Client: The target is peroxynitrite isomerase from Mycobacterium leprae.

Target sequence: MPSDLCPDLQALAPLLGSWVGRGMGKYPTIQPFEYLEEVVFSHLDRPFLTYTQKTRAITDGKPLHAETGYLRVPQPGHIELVLAHHSDIAEIEVGTYSVTGDLIEVELVTTTIGLVPTAKQVTALGRFFRIDGDEFAYSVQMGAVGQPLQDHLVAVLHRKQ

Starting minibinder: MYTEEEKEEVKKVIEAAAYFLKRYSKRFPEGYELNKARLKALIEYFKAKGSISDDDLAEDYFL

Modelled complex:
């Protein structure tokens, strides 16, 4: 059995590997903050990528957030992302990717959010990725009760070497 | 206190935020001015913390 990336995922091969960098968060109800982040995309010769993410506080390195899930390409130019957050949220996002030379741009928005009964009322999530060689940047939009969908997180990561 | 490398990292994050806001403004047309104003406020907040140079003008990130 070949260990090569599934053909449907070849356009997204630049995502593979470990990424580290700095992010920032803002939202109307919180003070702005910064964080350090590690993101890993990998595959097991299966028709999906695995995705893991963790963040740490800049000041003391304490763990802040973690999420994990799977990314699929059901047809060329289309992405499905299914993931769980350590903070009691599960979500499905769908969207598209485009490739222009070395630049890959991804756009995702939720179709489904599952909350445990005690979770905060997050109503929508969206994401943009920009992959350009050894640089991976993203933004996250979040909507909640009393707050419309709006920018929440942004980060720039580089390949861990 | 921020090192020069950390200040450059922060500047890159702010530049990415402006890129995503501008590049995808059609997706969030009703919220564009609000998100832009909040990003400007974020820039000023981090200038006050010393993570961005006091010489940087917030408006220049949107050009």
């Amino acid at each position: 059995m070949p260990s090569d990336l599934c053909p449907d995922l070849q356009a997204l091969a630049p995502l593979l590997g470990s990424w580290v960098g700095r992010g920032m968060g803002k939202y109307p109800t919180i003070q702005p903050f910064e964080y350090l982040e590690e993101v890993v995309f990998s595959h097991l010769d299966r028709p999906f990528l695995t995705y893991t993410q963790k963040t740490r506080a800049i000041t003391d390195g304490k763990p802040l957030h973690a999420e994990t899930g799977y990314l699929r390409v059901p047809q060329p130019g289309h992405i499905e992302l299914v993931l769980a957050h350590h903070s009691d949220i599960a979500e499905i996002e769908v969207g598209t990717y485009s490739v222009t030379g070395d630049l890959i741009e991804v756009e995702l928005v939720t179709t489904t959010i599952g909350l445990v009964p005690t979770a905060k009322q997050v109503t929508a999530l969206g994401r943009f990725f920009r992959i350009d060689g050894d640089e991976f940047a993203y933004s996250v939009q979040m909507g909640a009760v009393g707050q419309p969908l709006q920018d929440h997180l942004v980060a720039v990561l580089h390949r861990k070497q | 206190m921020y090192t020069e490398e950390e200040k450059e990292e922060v500047k890159k994050v702010i530049e990415a935020a402006a890129y995503f806001l501008k590049r995808y403004s059609k997706r969030f047309p009703e919220g564009y001015e609000l998100n832009k104003a909040r990003l400007k406020a974020l820039i000023e907040y981090f200038k006050a913390k010393g993570s961005i140079s006091d010489d940087d003008l917030a408006e220049d990130y949107f050009l």

All structures, and all verdicts on whether binding improves, weakens or holds, are computed rather than measured.

The first step makes Tyr24→Phe and Asp60→Asn in the binder. Tyr24 rests against target Phe128, while Asp60 has no lasting target contact. What happens?

Consultant: Predicted affinity is about the same, so the start remains the running best. Phe24 keeps the contact with target Phe128 and adds Gln141, while binder Arg27 loses its salt bridge to target Glu107. The hydroxyl seems dispensable, though the paired substitutions cannot be separated here.

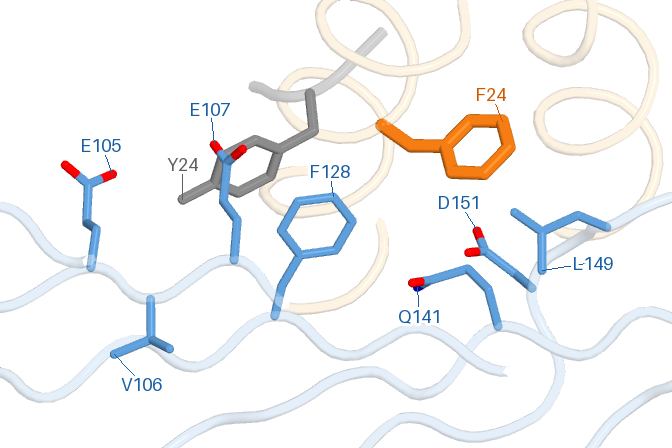
Tyr24→Phe near target Phe128 and Gln141, with the old side chain gray, the new one orange and target residues blue. Throughout, dashed lines are the polar contacts of just the one model drawn; the text follows the consensus of the predictions, so the two can differ.

Client: What about Leu39→Phe in the binder's second helix? The leucine only grazes target Lys26.

Consultant: Predicted binding is essentially unchanged, and leucine stays. Phenylalanine also just brushes Lys26, so the extra bulk apparently finds nothing to hold.

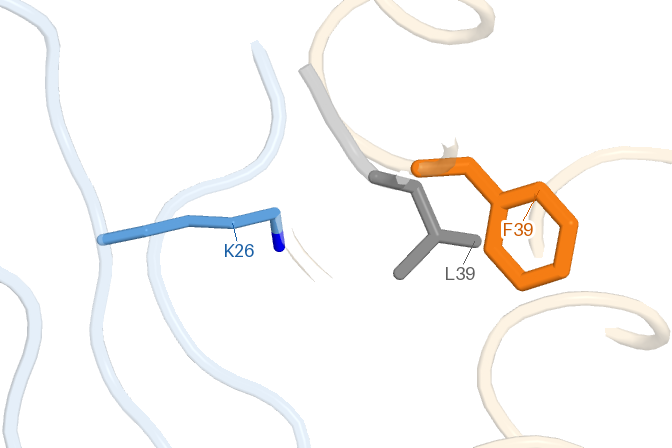
Leu39→Phe beside target Lys26.

Client: Leu21, in the binder's first helix, has no consistent target partner. How does Leu21→Ser fare?

Consultant: Predicted affinity holds level, and the substitution is not kept. Serine makes only glancing contact with target Asp151, suggesting that this position contributes little directly.

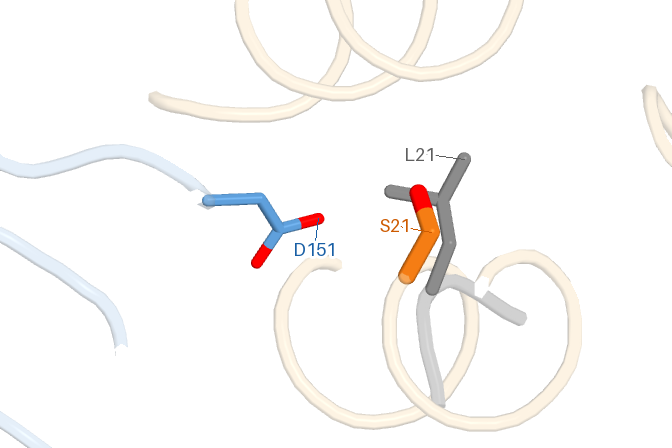
Leu21→Ser near target Asp151.

Client: Binder Glu9, also in the first helix, forms a salt bridge with target Arg22. What does Glu9→Trp do?

Consultant: It makes little difference to predicted affinity, so Glu9 remains. Tryptophan hydrogen-bonds to the backbone of target Arg22 and lies against Arg22, Gly23 and Glu34. However, the salt bridge goes, and binder Val10 and Val13 lose contact with target Met24. Gains and losses plausibly cancel.

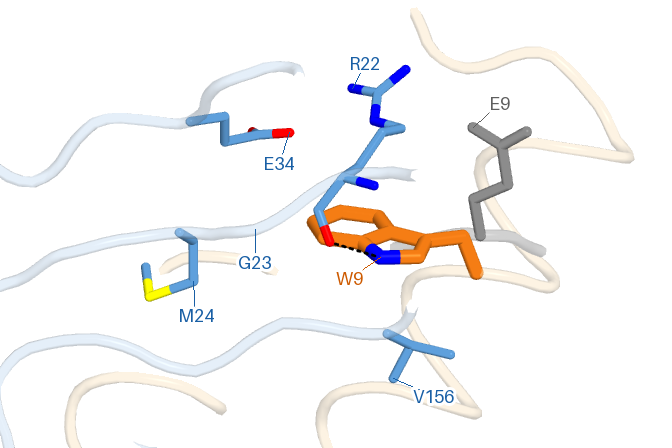
Glu9→Trp with target Arg22, Gly23, Met24 and Glu34.

Client: Farther along that helix, Arg27 touches target Glu107 and pairs with its charge. And with Arg27→Gln?

Consultant: Predicted affinity is comparable, and the running best keeps arginine. Glutamine hydrogen-bonds to Glu107 and leans on target Phe128, so a neutral polar side chain appears able to stand in for the charged one.

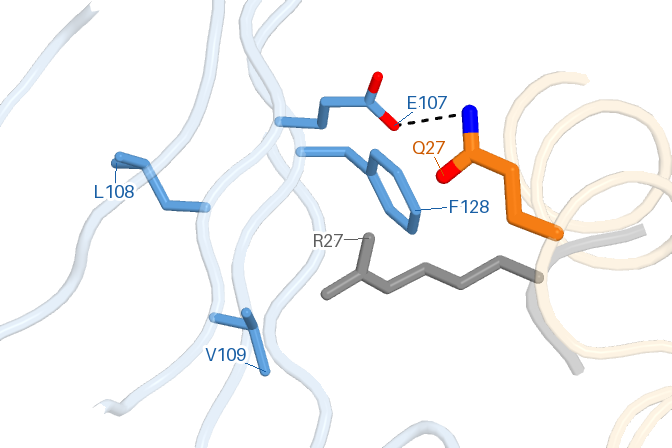
Arg27→Gln near target Glu107 and Phe128.

Client: The next step combines Phe28→Tyr and Glu59→Pro, both at binder loop positions. Phe28 contacts target Phe128, and Glu59 has no stable contact with the target.

Consultant: Predicted affinity rises slightly, and both enter the running best. Tyr28 sits against target Leu149 instead, while Pro59 stays out of the interface. Binder Tyr24 gains a hydrogen bond to the Leu149 backbone, and binder Asn35 gains one to target Asp151. The ring may be better seated, or proline may stiffen its loop, but neither substitution can take the credit alone.

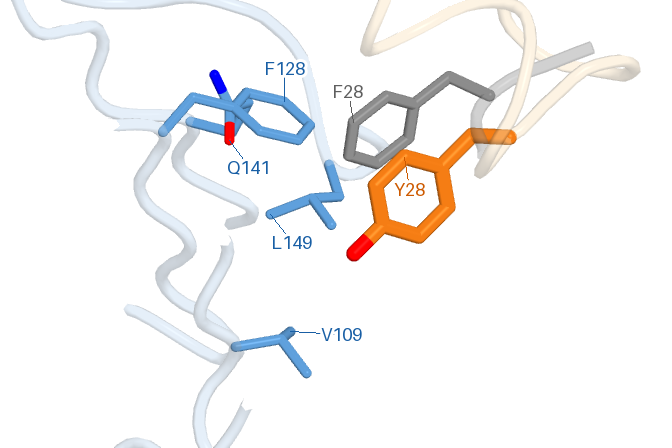
Phe28→Tyr with target Phe128, Gln141 and Leu149.

Client: What of Asp56→Glu, at a binder loop position that does not engage the target?

Consultant: Modelled binding hardly moves, and Asp56 is retained. Glutamate finds no partner either, which fits a change that keeps the charge and lies outside the interface.

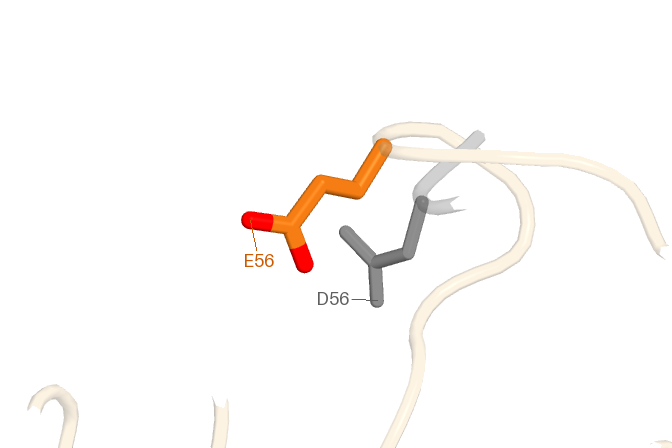
Asp56→Glu, with no target residue close enough to draw.

Client: Now Tyr24→Phe comes alone. In the running best, binder Tyr24 touches target Gln141 and hydrogen-bonds to the backbone of Leu149.

Consultant: This is predicted to boost binding slightly, and it is carried forward. Phe24 gives up the hydrogen bond but nestles among target Phe128, Gln141 and Leu149, while binder Leu34 and Asn35 reach target Gln150. A plain ring may settle better on this partly nonpolar patch. Since it brought no gain alongside Asp60→Asn in the starting design, the small benefit seems to depend on context.

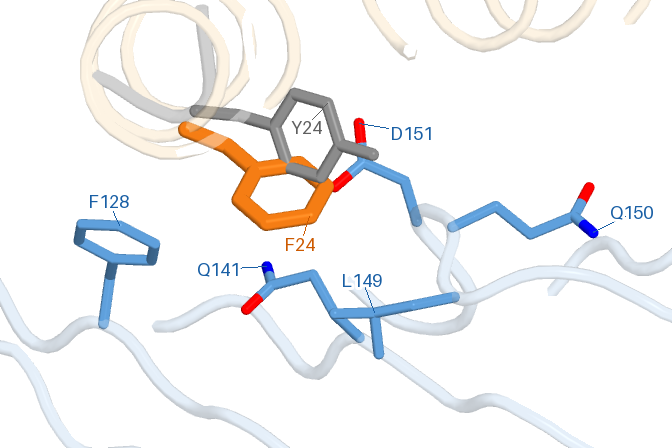
Tyr24→Phe among target Phe128, Gln141, Leu149 and Gln150.

Client: Phe62, in the binder's tail, makes no persistent target contact. Does Phe62→Leu matter?

Consultant: Predicted affinity falls, so Phe62 stays. Leucine does not engage the target either, yet binder Phe24 loses touch with target Phe128 and Leu149. Contacts at position 62 do not explain the result; perhaps the ring supports the binder's own fold.

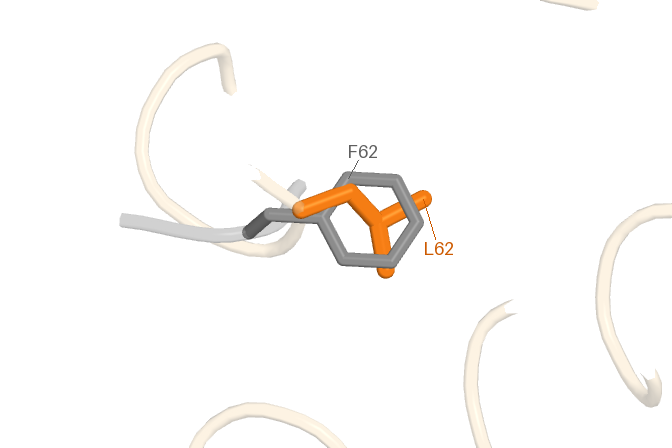
Phe62→Leu, with no target residue near enough to show.

Client: Ala16, in the binder's first helix, lightly brushes target Arg130, Ala137, Val154 and Val156. What follows from Ala16→Met?

Consultant: Predicted affinity is much as before, and alanine is kept. Methionine makes fuller contact with Arg130, Ala137 and Val156, but binder Val13 loses target Arg22, and binder Phe20 loses target Phe129. There seems to be room for a flexible side chain, at some cost to its neighbors.

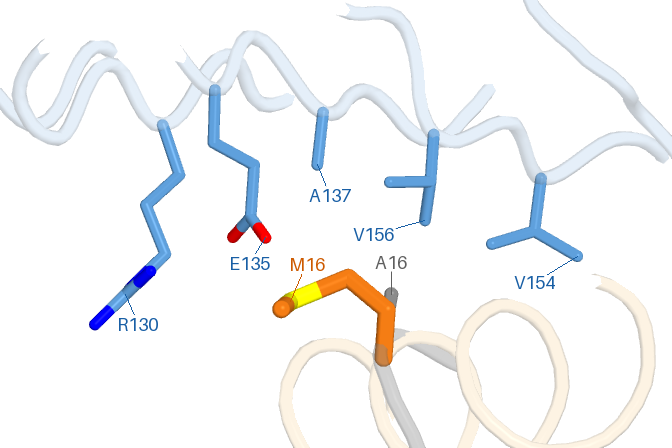
Ala16→Met facing target Arg130, Ala137, Val154 and Val156.

Client: A turn away, binder Val13 fits against target Arg22, Met24, Val154 and Val156. How about Val13→Tyr?

Consultant: Predicted affinity is far lower, and the substitution is dropped. Tyrosine keeps only Met24 and Val154, and binder Tyr2 loses its hold on target Glu34. The large ring probably cannot fit where valine does, and shifts the helix against the target's strands.

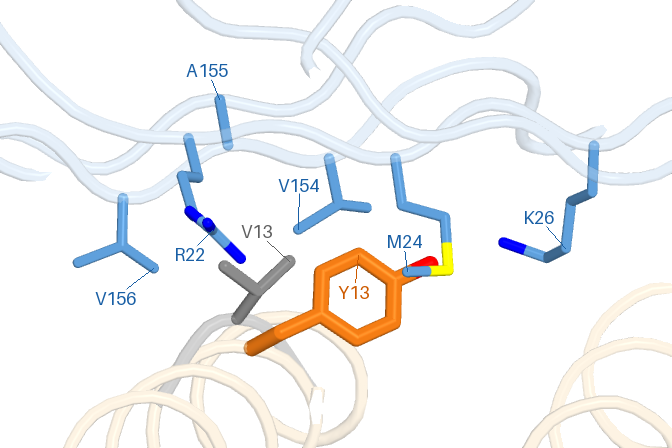
Val13→Tyr among target Arg22, Met24, Val154 and Val156.

Client: Back at binder Leu39, with its faint contact to target Lys26, what does Leu39→Val give?

Consultant: Predicted affinity is higher, and Val39 joins the running best. It rests on target Asp151, while elsewhere binder Arg23 gains a hydrogen bond to the backbone of target Val106. Given that phenylalanine offered nothing here, the shorter, branched side chain may let the second helix seat more favorably.

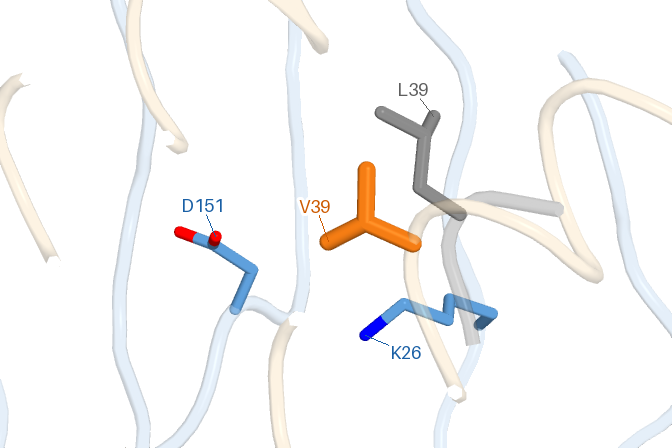
Leu39→Val with target Lys26 and Asp151.

Client: Suppose Leu21→Ser comes together with Val39→Leu. Binder Leu21 now skims target Asp151, and Val39 sits against it.

Consultant: The pair is predicted to diminish binding, so neither is adopted. Ser21 still only skims Asp151, while Leu39 has no regular target contact. Losing valine is the likelier cause, since separate steps found serine neutral and valine preferable to leucine.

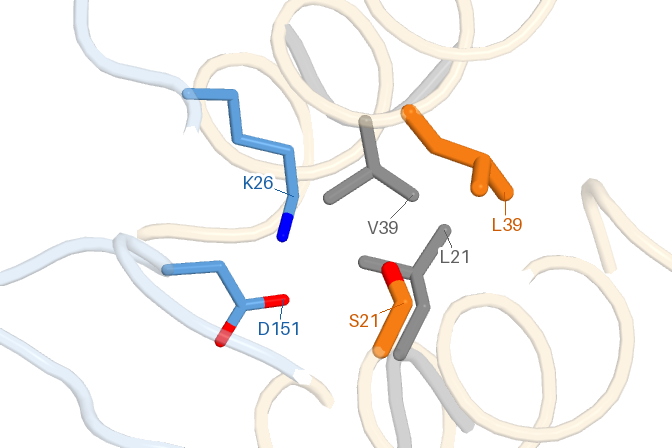
Val39→Leu and Leu21→Ser near target Lys26 and Asp151.

Client: Another step pairs Val10→Asp with Phe24→Val in the binder's first helix. Val10 lies against target Arg22 and Met24, and Phe24 now against target Gln141 and Gln150.

Consultant: Predicted affinity falls, and the running best stands. Asp10 forms a salt bridge with Arg22, but loses Met24 and comes close to the like-charged target Glu34. Val24 touches target Phe128 and Gln141. Charge repulsion and reduced nonpolar surface are both plausible causes, and either substitution could be responsible.

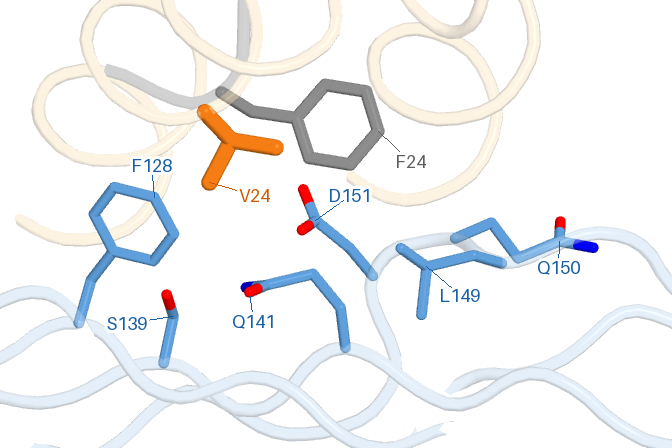
Phe24→Val with target Phe128, Gln141 and Gln150.

Client: Phe46, in the binder's second helix, covers target Met24, Pro32, Phe33 and Glu34. What is the effect of Phe46→Asn?

Consultant: With asparagine, predicted affinity is lower, so Phe46 is kept. Of those partners only Met24 remains. A small polar amide presumably cannot span the surface that the ring does.

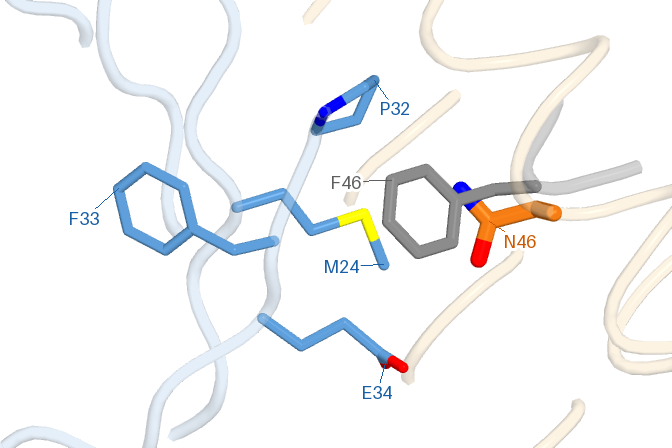
Phe46→Asn beside target Met24, Pro32, Phe33 and Glu34.

Client: Which design comes out best overall?

Consultant: The one carrying Tyr24→Phe, Phe28→Tyr, Leu39→Val and Glu59→Pro. Its predicted affinity is far higher than the start's, and its interface is modelled with confidence.

Its sequence is: MYTEEEKEEVKKVIEAAAYFLKRFSKRYPEGYELNKARVKALIEYFKAKGSISDDDLAPDYFL

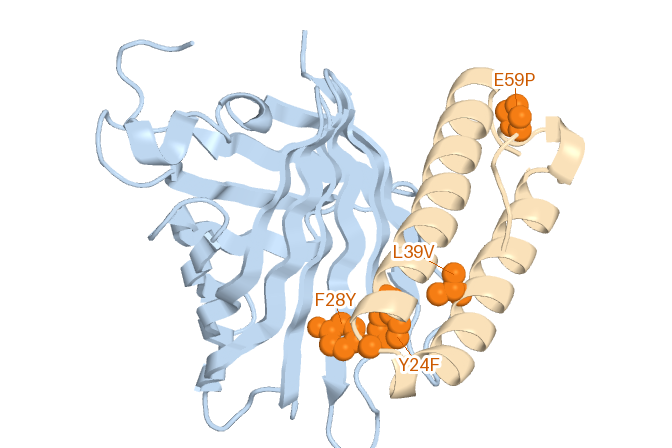
The whole final complex, with the target pale blue, the binder pale orange and side chains that differ from the start as orange spheres.

Client: So what does this target want from a binder?

Consultant: The predictions favor a first helix that lays a nonpolar face across the target's strands. Compact Val10 and Val13 meet target Arg22 and Met24, with Val13 also reaching Val154 and Val156. Binder Phe20, never varied, spreads over target Phe128 to Arg130 and Ala137 to Ser139. Around this core, binder Glu6 and Glu9 pair with target Arg22, while binder Lys12, Arg23 and Arg27 pair with target Glu135, Glu105 and Glu107, respectively. Positions 9 and 27 also accept the neutral hydrogen-bonding replacements tried.

Aromatic rings suit binder positions 24 and 28, near target Gln141, Leu149 and Gln150, with a slight, context-dependent preference for phenylalanine at 24. In the second helix, the predictions favor valine at 39 against target Asp151 and phenylalanine at 46 over target Met24 and Pro32 to Glu34, while binder Asn35 and Arg38 supply hydrogen bonds.

They argue against a bulky ring at binder position 13, a small polar residue at 46, and aspartate at 10 combined with valine at 24. Extra bulk at 16 or 39 brings no predicted gain, and Phe62 is worth keeping even though it lies outside the interface.